# Nanobody substitutions against an AtuA-like protein

A long, positively charged arginine stood on one of the strands that formed much of the binding site, a surface of mixed polar and hydrophobic residues. The target was an AtuA-like ferredoxin-fold domain-containing protein from Pseudomonadota.

Target sequence: MNPPLIAIPLYRLAHSRSGDKGDISNLSLIAWDPECYEALAAQVTEARVAAWFAYRNPRRVTRYTLPTLHAMNFVLEGVLDGGVNDALNLDTHGKSLSFRLLDMTVEVSPALAGRLPDIPGDRPAAA

Starting nanobody (VHH): QVQLQESGGGLVQPGGSLRLSCAASGFTVGDNAMYWVRQAPEKGLEWVSTIWPYSGRTYYKESVKGRFTVSRDNAKNTLYLQMNSLKPEDAAQYYCATITKNASYRTDYYRGQGTQVTVSS

Computed backbone of the complex, before any changes:
Amino acid sequence: MNPPLIAIPLYRLAHSRSGDKGDISNLSLIAWDPECYEALAAQVTEARVAAWFAYRNPRRVTRYTLPTLHAMNFVLEGVLDGGVNDALNLDTHGKSLSFRLLDMTVEVSPALAGRLPDIPGDRPAAA
Amino acid sequence: QVQLQESGGGLVQPGGSLRLSCAASGFTVGDNAMYWVRQAPEKGLEWVSTIWPYSGRTYYKESVKGRFTVSRDNAKNTLYLQMNSLKPEDAAQYYCATITKNASYRTDYYRGQGTQVTVSS
């Protein structure tokens, strides 16, 4: 019998950074290790990310995977008002879109969740 | 401009050691996940090791655990791979790599030209 899965936020499994230019946001999602990568690759789909950022009305969301690096990248077209240099607010709470991405949840085994830090030290300080 | 330059490869006997260096510019090594990957002739690219941003937590491919050590010197913006107890199966072109924003609106993979490690009996 398998224990029930539990929902945890992405920041427990990964690091994210935005690389923004014009109205496009490029969000990396870099897993802690291969097991975290497998969970993220299976669950953080192009469709889920498009739904998660629907409030920014993206023209297109594309996911690219880099399995050798246990990482992926999302290109969100049309999500930044006037481009990164002209933006006065990033989201509802003043956070970059990479912070918003890291608040998504995935379902993982209790065993995986139990070996992950609650707040990883690899995350930049909140603005 | 993102640049990565590997060095320190060479010819070594089985059981020998090498220390690879990766000089980086155009981004901060300590703020990004940094990787060592390798490619043997006619084989795909293979992950070897990762060092995480900020905390510097490290991960290794199982076959190199205990023999290889990844580290960085943030003041010199340089990544290292200490390789001990080298085996013939470790022979490959070694690359350091990172993922960061490119000019084409994508966060993308960057790697250097690589440095050759040869292990001969």

All structures were modelled, and all effects on binding were computed from them rather than measured. Numbering ran sequentially along each chain, with no antibody scheme.

## Aromatic and proline contacts in CDR3 and CDR2

Y105S, in CDR3, was predicted to be neutral. The binder's Tyr105 had rested against target Lys21. Serine gave this up for a hydrogen bond between its backbone and that of target Asp20, while binder Thr107 gained one to the backbone of target Gly19. These changes may have offset each other, and the starting design remained the parent sequence.

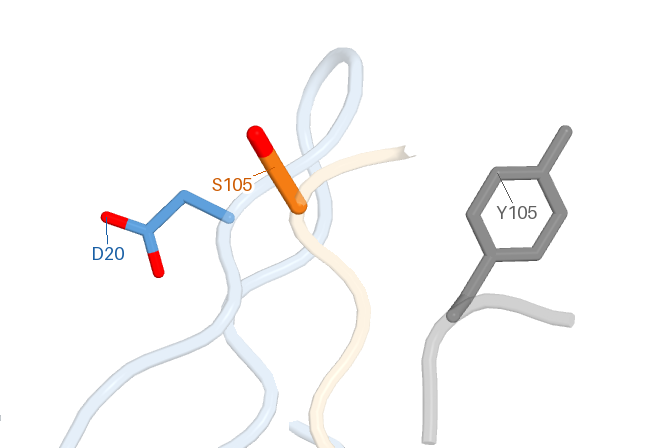
Y105S near target Asp20, with the old binder laid onto the new pose, the old side chain gray, the new one orange and the target blue. Only one of the repeated predictions is pictured each time, with dashes for its possible hydrogen bonds; only those that persist from model to model count as bonds in the text.

W52S, in CDR2, also left predicted binding about the same and was not kept. The tryptophan had touched target His15, Ile30, Ala31, Trp32 and Asp122 and hydrogen-bonded to the Trp32 backbone. Serine retained only contact with Trp32. The contacts did not explain why so extensive a loss was tolerated.

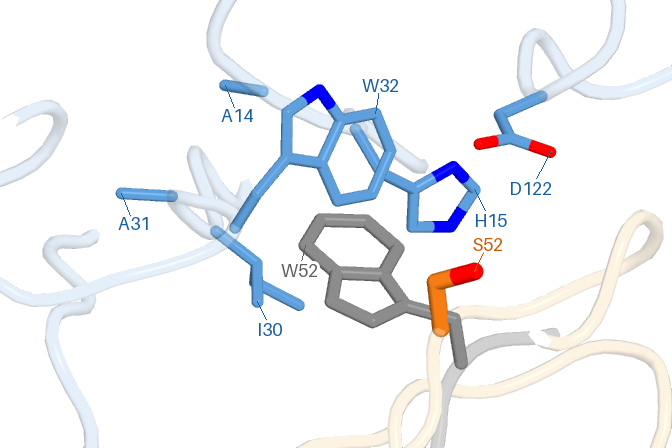
W52S with target His15, Ile30, Ala31, Trp32 and Asp122.

The calculation disfavored P53E, next along the loop. Binder Pro53 had lain against target His15, but the glutamate variant could not be placed reliably, so the structural cause remained uncertain.

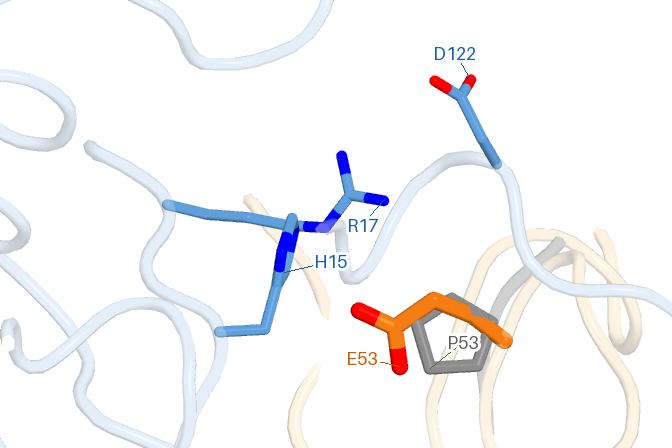
P53E with target His15, Arg17 and Asp122.

## The strands bearing target Arg17 and Ile30

K101E, in CDR3, was predicted to strengthen binding greatly. Lysine had touched target Gly19, whereas glutamate lay against target Arg17 and Ser28, forming a salt bridge with the arginine and a hydrogen bond with the serine. Elsewhere, binder Thr107 reached target Leu66, and binder Trp52 lost contact with target Ile30. Replacing a like charge near the arginine with an opposite one was the likeliest source of the gain. This variant became the parent sequence.

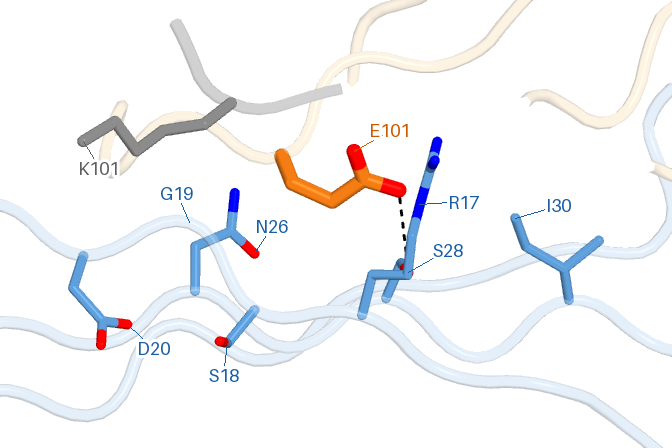
K101E with target Arg17, Gly19, Ser28 and Ile30.

For I99T, also in CDR3, the predicted effect was negative. Isoleucine had sat against a hydrophobic patch formed by target Ile30, Leu66 and Leu69, which the smaller, more polar threonine only grazed. Binder Tyr54 also lost contact with target Arg123. Poorer coverage of the patch probably accounted for the penalty.

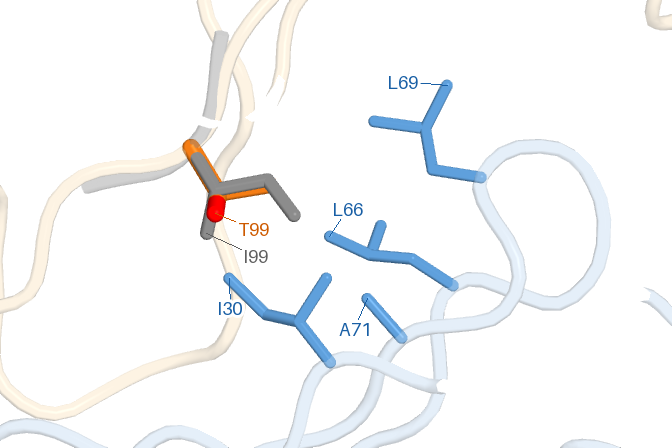
I99T with target Ile30, Leu66, Leu69 and Ala71.

A33I, in CDR1, was predicted to be beneficial. Both side chains touched target Ile30, but with isoleucine present, binder Trp52 regained its own contact there. Fuller hydrophobic packing apparently outweighed the losses: binder Asp31 and Asn32 no longer hydrogen-bonded to target Arg17, and binder Pro53 parted from target His15. A33I joined K101E in the parent sequence.

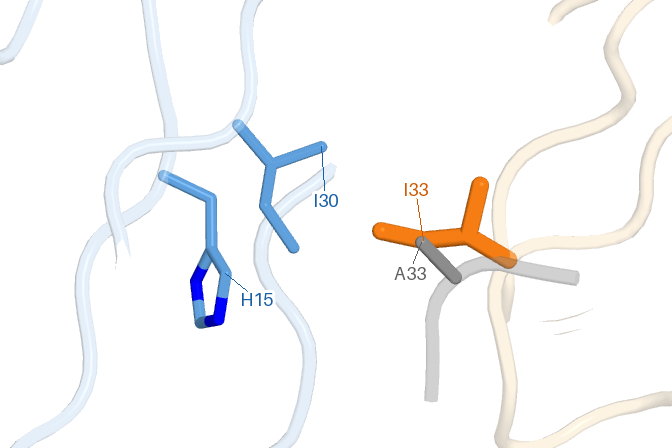
A33I with target His15 and Ile30.

## CDR3 across the target's strands

T107H was predicted to weaken binding. In this parent sequence, Thr107 lay against target Asn73 and hydrogen-bonded to it through the binder backbone. Histidine instead met target Arg17, Ser18 and Ser28, and binder Arg106 lost contact with target Tyr64. Renewed hydrogen bonds from binder Asp31 and Tyr54 to target Arg17 evidently did not compensate.

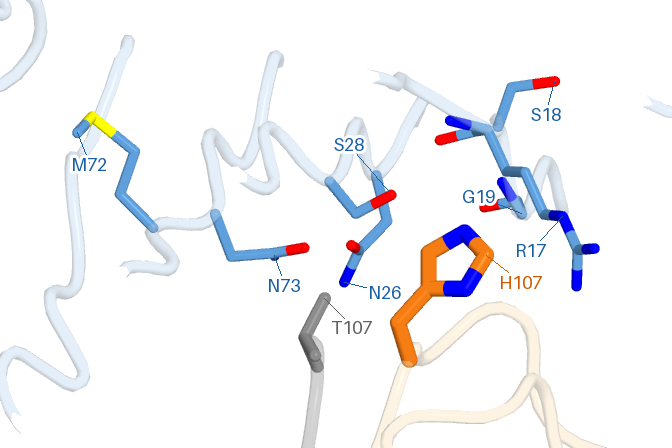
T107H with target Arg17, Ser18, Ser28 and Asn73.

T107Q was likewise disfavored by the calculation. The pose shifted, and glutamine left target Asn73 for Arg17 and Ser28, with a backbone hydrogen bond to target Asn26. Binder Asp31 and Asn32 regained hydrogen bonds to Arg17, but binder Glu101 lost its packing against that arginine, as did binder Arg106 against target Tyr64.

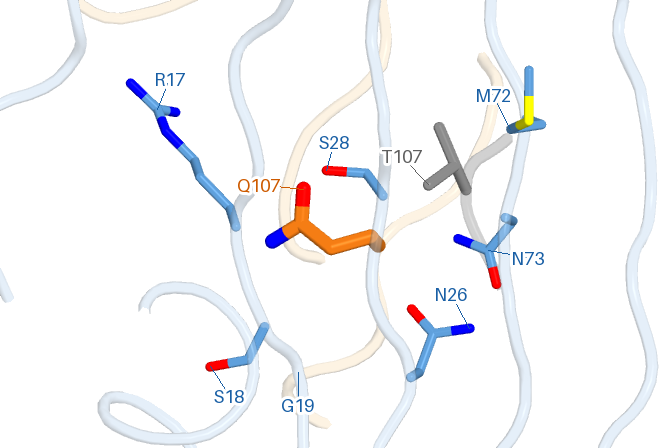
T107Q with target Arg17, Asn26, Ser28 and Asn73.

The predicted effect of T107E was strongly negative. Glutamate formed a salt bridge with target Arg17, yet the pose shifted again, with the same surrounding gains and losses as for glutamine. All of these larger polar residues had abandoned target Asn73 for Arg17, which suggested that they unsettled CDR3. Another acid may also have competed with binder Glu101 for the arginine.

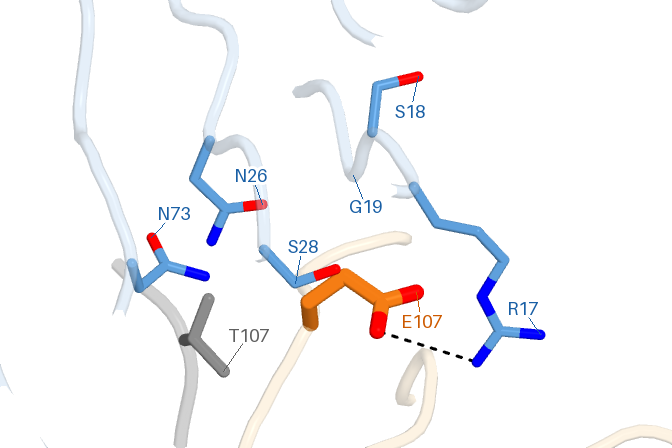
T107E with target Arg17, Asn26, Ser28 and Asn73, the old binder laid onto the new pose.

I99M was predicted to be highly deleterious. Isoleucine had touched target Ile30 and Leu69 in this parent sequence, and methionine additionally reached Leu66 and Ala71. Binder Asp31, Asn32 and Tyr54 also gained hydrogen bonds to target Arg17, so the contacts did not explain the result. Together with the threonine trial, it suggested that the position needed isoleucine's compact, branched shape as well as its hydrophobicity.

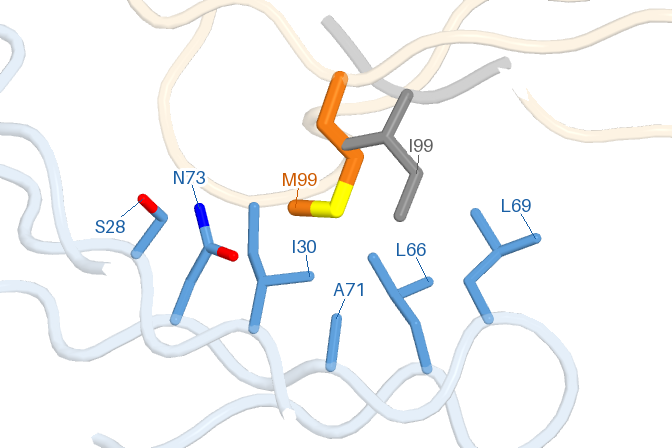
I99M with target Ile30, Leu66, Leu69 and Ala71.

E101A weakened predicted binding. The glutamate had hydrogen-bonded to target His15 and lain against Arg17 and Ile30, while alanine scarcely reached Arg17. Although binder Ile99 gained contact with target Leu66, the outcome supported the view that glutamate contributed interactions of its own, beyond removing the original lysine.

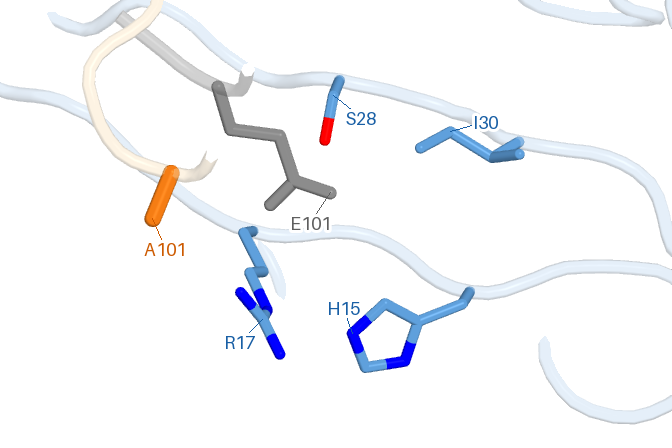
E101A with target His15, Arg17, Ser28 and Ile30.

T107L was favored by the calculation. Leucine lost threonine's backbone hydrogen bond but stayed against target Asn73 and extended to Ser28, Leu66 and Met72. The backbone of binder Tyr105 now hydrogen-bonded to Asn73 instead. Unlike the polar replacements, leucine seemed to fill this partly hydrophobic surface without being drawn toward target Arg17. The parent sequence now carried A33I, K101E and T107L.

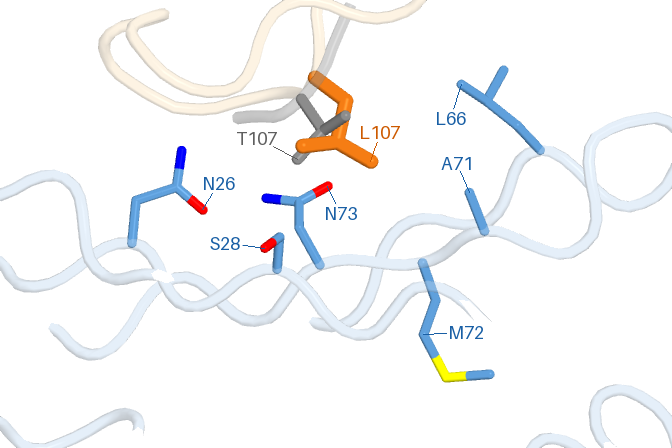
T107L with target Ser28, Leu66, Met72 and Asn73.

## From target Tyr64 to Asn73

Y35M, in CDR1, was predicted to weaken binding severely. Binder Tyr35 had both rested on target Leu69 and hydrogen-bonded to its backbone. Methionine has neither the ring nor the hydroxyl, which offered a plausible cause, although the variant gave no dependable pose in which to check this.

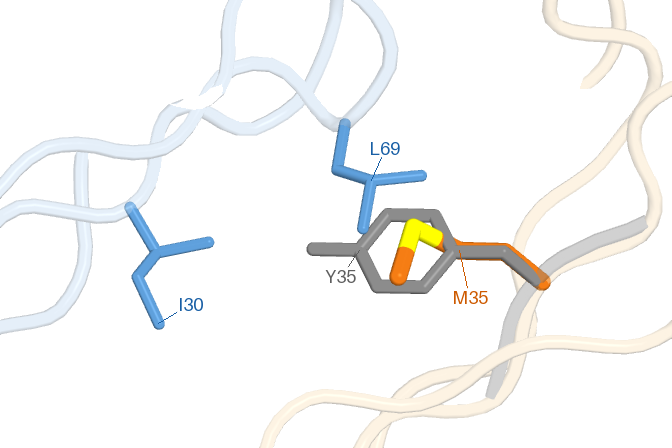
Y35M with target Ile30 and Leu69, the variant laid onto the earlier design's pose.

R106V, in CDR3, had a negative predicted effect. Valine still touched target Tyr64, as arginine had, while binder Tyr54 lost contact with target Arg123. A long cationic side chain may have suited the aromatic ring better, but the contacts gave no clear explanation.

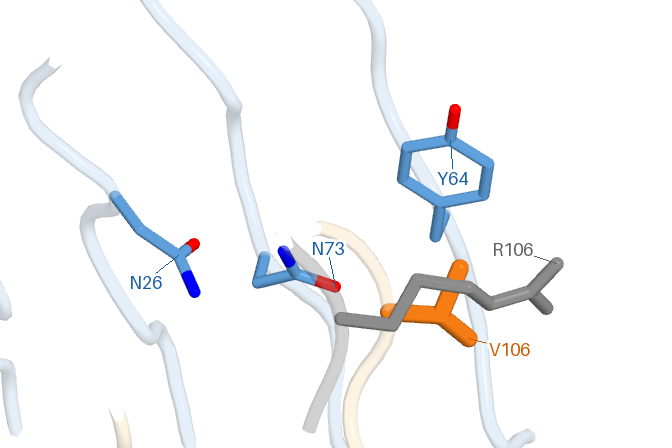
R106V with target Asn26, Tyr64 and Asn73.

L107F was predicted to be deleterious. Phenylalanine kept leucine's partners and added target Ala71, and binder Ala103 reached target Asp20 and Lys21. However, binder Glu101 lost its hydrogen bond to target His15 and its contact with Ile30. The bulkier ring appeared to fit at the expense of another part of CDR3.

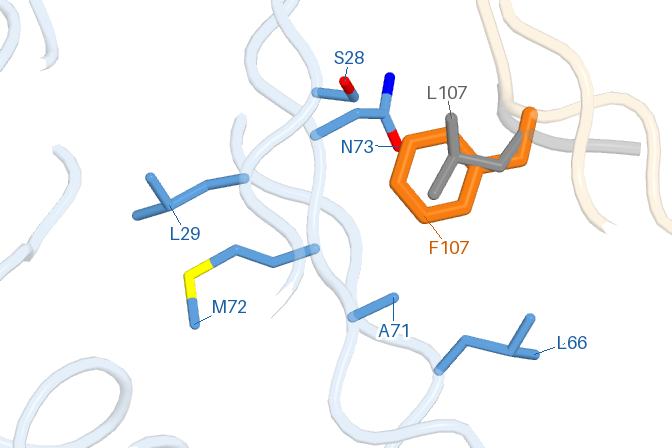
L107F with target Ser28, Leu66, Ala71, Met72 and Asn73.

## CDR3 and CDR2 side chains

T100D, in CDR3, made no appreciable difference to predicted binding and was not carried forward. Neither threonine nor aspartate engaged the target consistently, which probably explained why the added charge was tolerated. Elsewhere, binder Arg57 came to touch target Pro117.

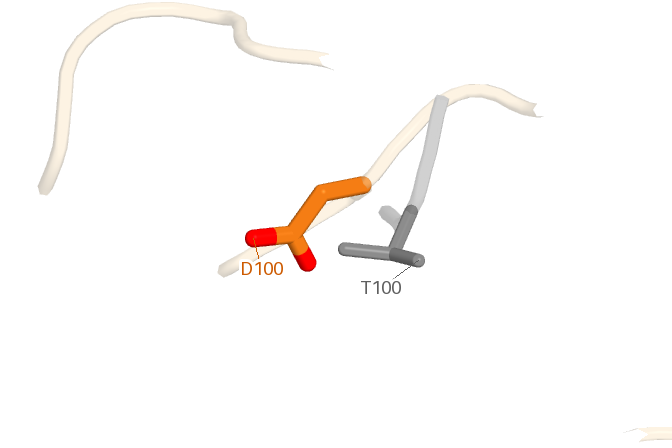
T100D, with no target residue close enough to be drawn.

P53A, in CDR2, was predicted to be neutral, and the parent sequence stayed as it was. Proline and alanine each only brushed target Asp122. The proline ring therefore seemed dispensable here, and the earlier penalty for glutamate may have reflected its charge, its size or the different parent sequence.

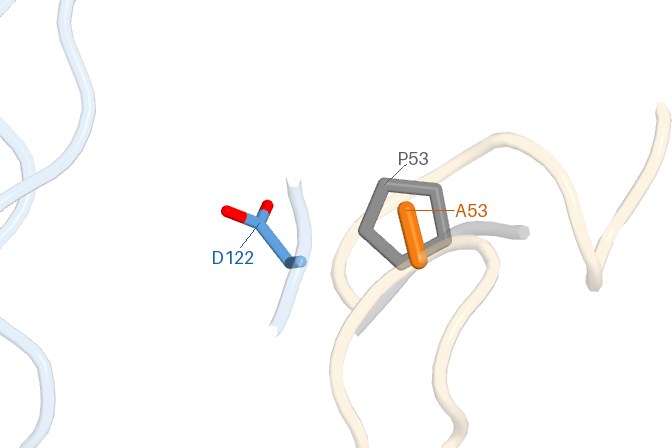
P53A with target Asp122.

## The whole interface

The best design combined A33I, K101E and T107L. It was predicted to bind far more strongly than the starting nanobody, and its interface was modelled with confidence.

Final sequence: QVQLQESGGGLVQPGGSLRLSCAASGFTVGDNIMYWVRQAPEKGLEWVSTIWPYSGRTYYKESVKGRFTVSRDNAKNTLYLQMNSLKPEDAAQYYCATITENASYRLDYYRGQGTQVTVSS

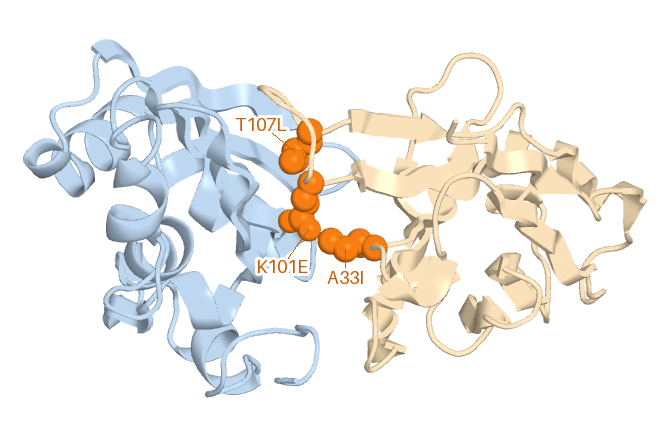
The final complex, with the target pale blue, the binder pale orange and the side chains that differ from the start as orange spheres.

The predictions favored an acidic side chain at binder position 101, where glutamate met target His15, Arg17 and Ser28. Around it they favored branched hydrophobic residues: binder Ile33 on target Ile30, binder Ile99 on target Leu69, and binder Leu107 against target Leu66, Met72 and Asn73. They also supported keeping binder Tyr35, with its hydrogen bond to the target backbone, and binder Arg106 beside target Tyr64. Binder positions 52, 100 and 105 each tolerated the substitution tried, and position 53 accepted alanine.

The calculation disfavored larger polar residues or phenylalanine at binder position 107, threonine or methionine at 99, and glutamate at 53. Added contacts, even a salt bridge, brought no predicted benefit when they came at the cost of those made by binder Glu101.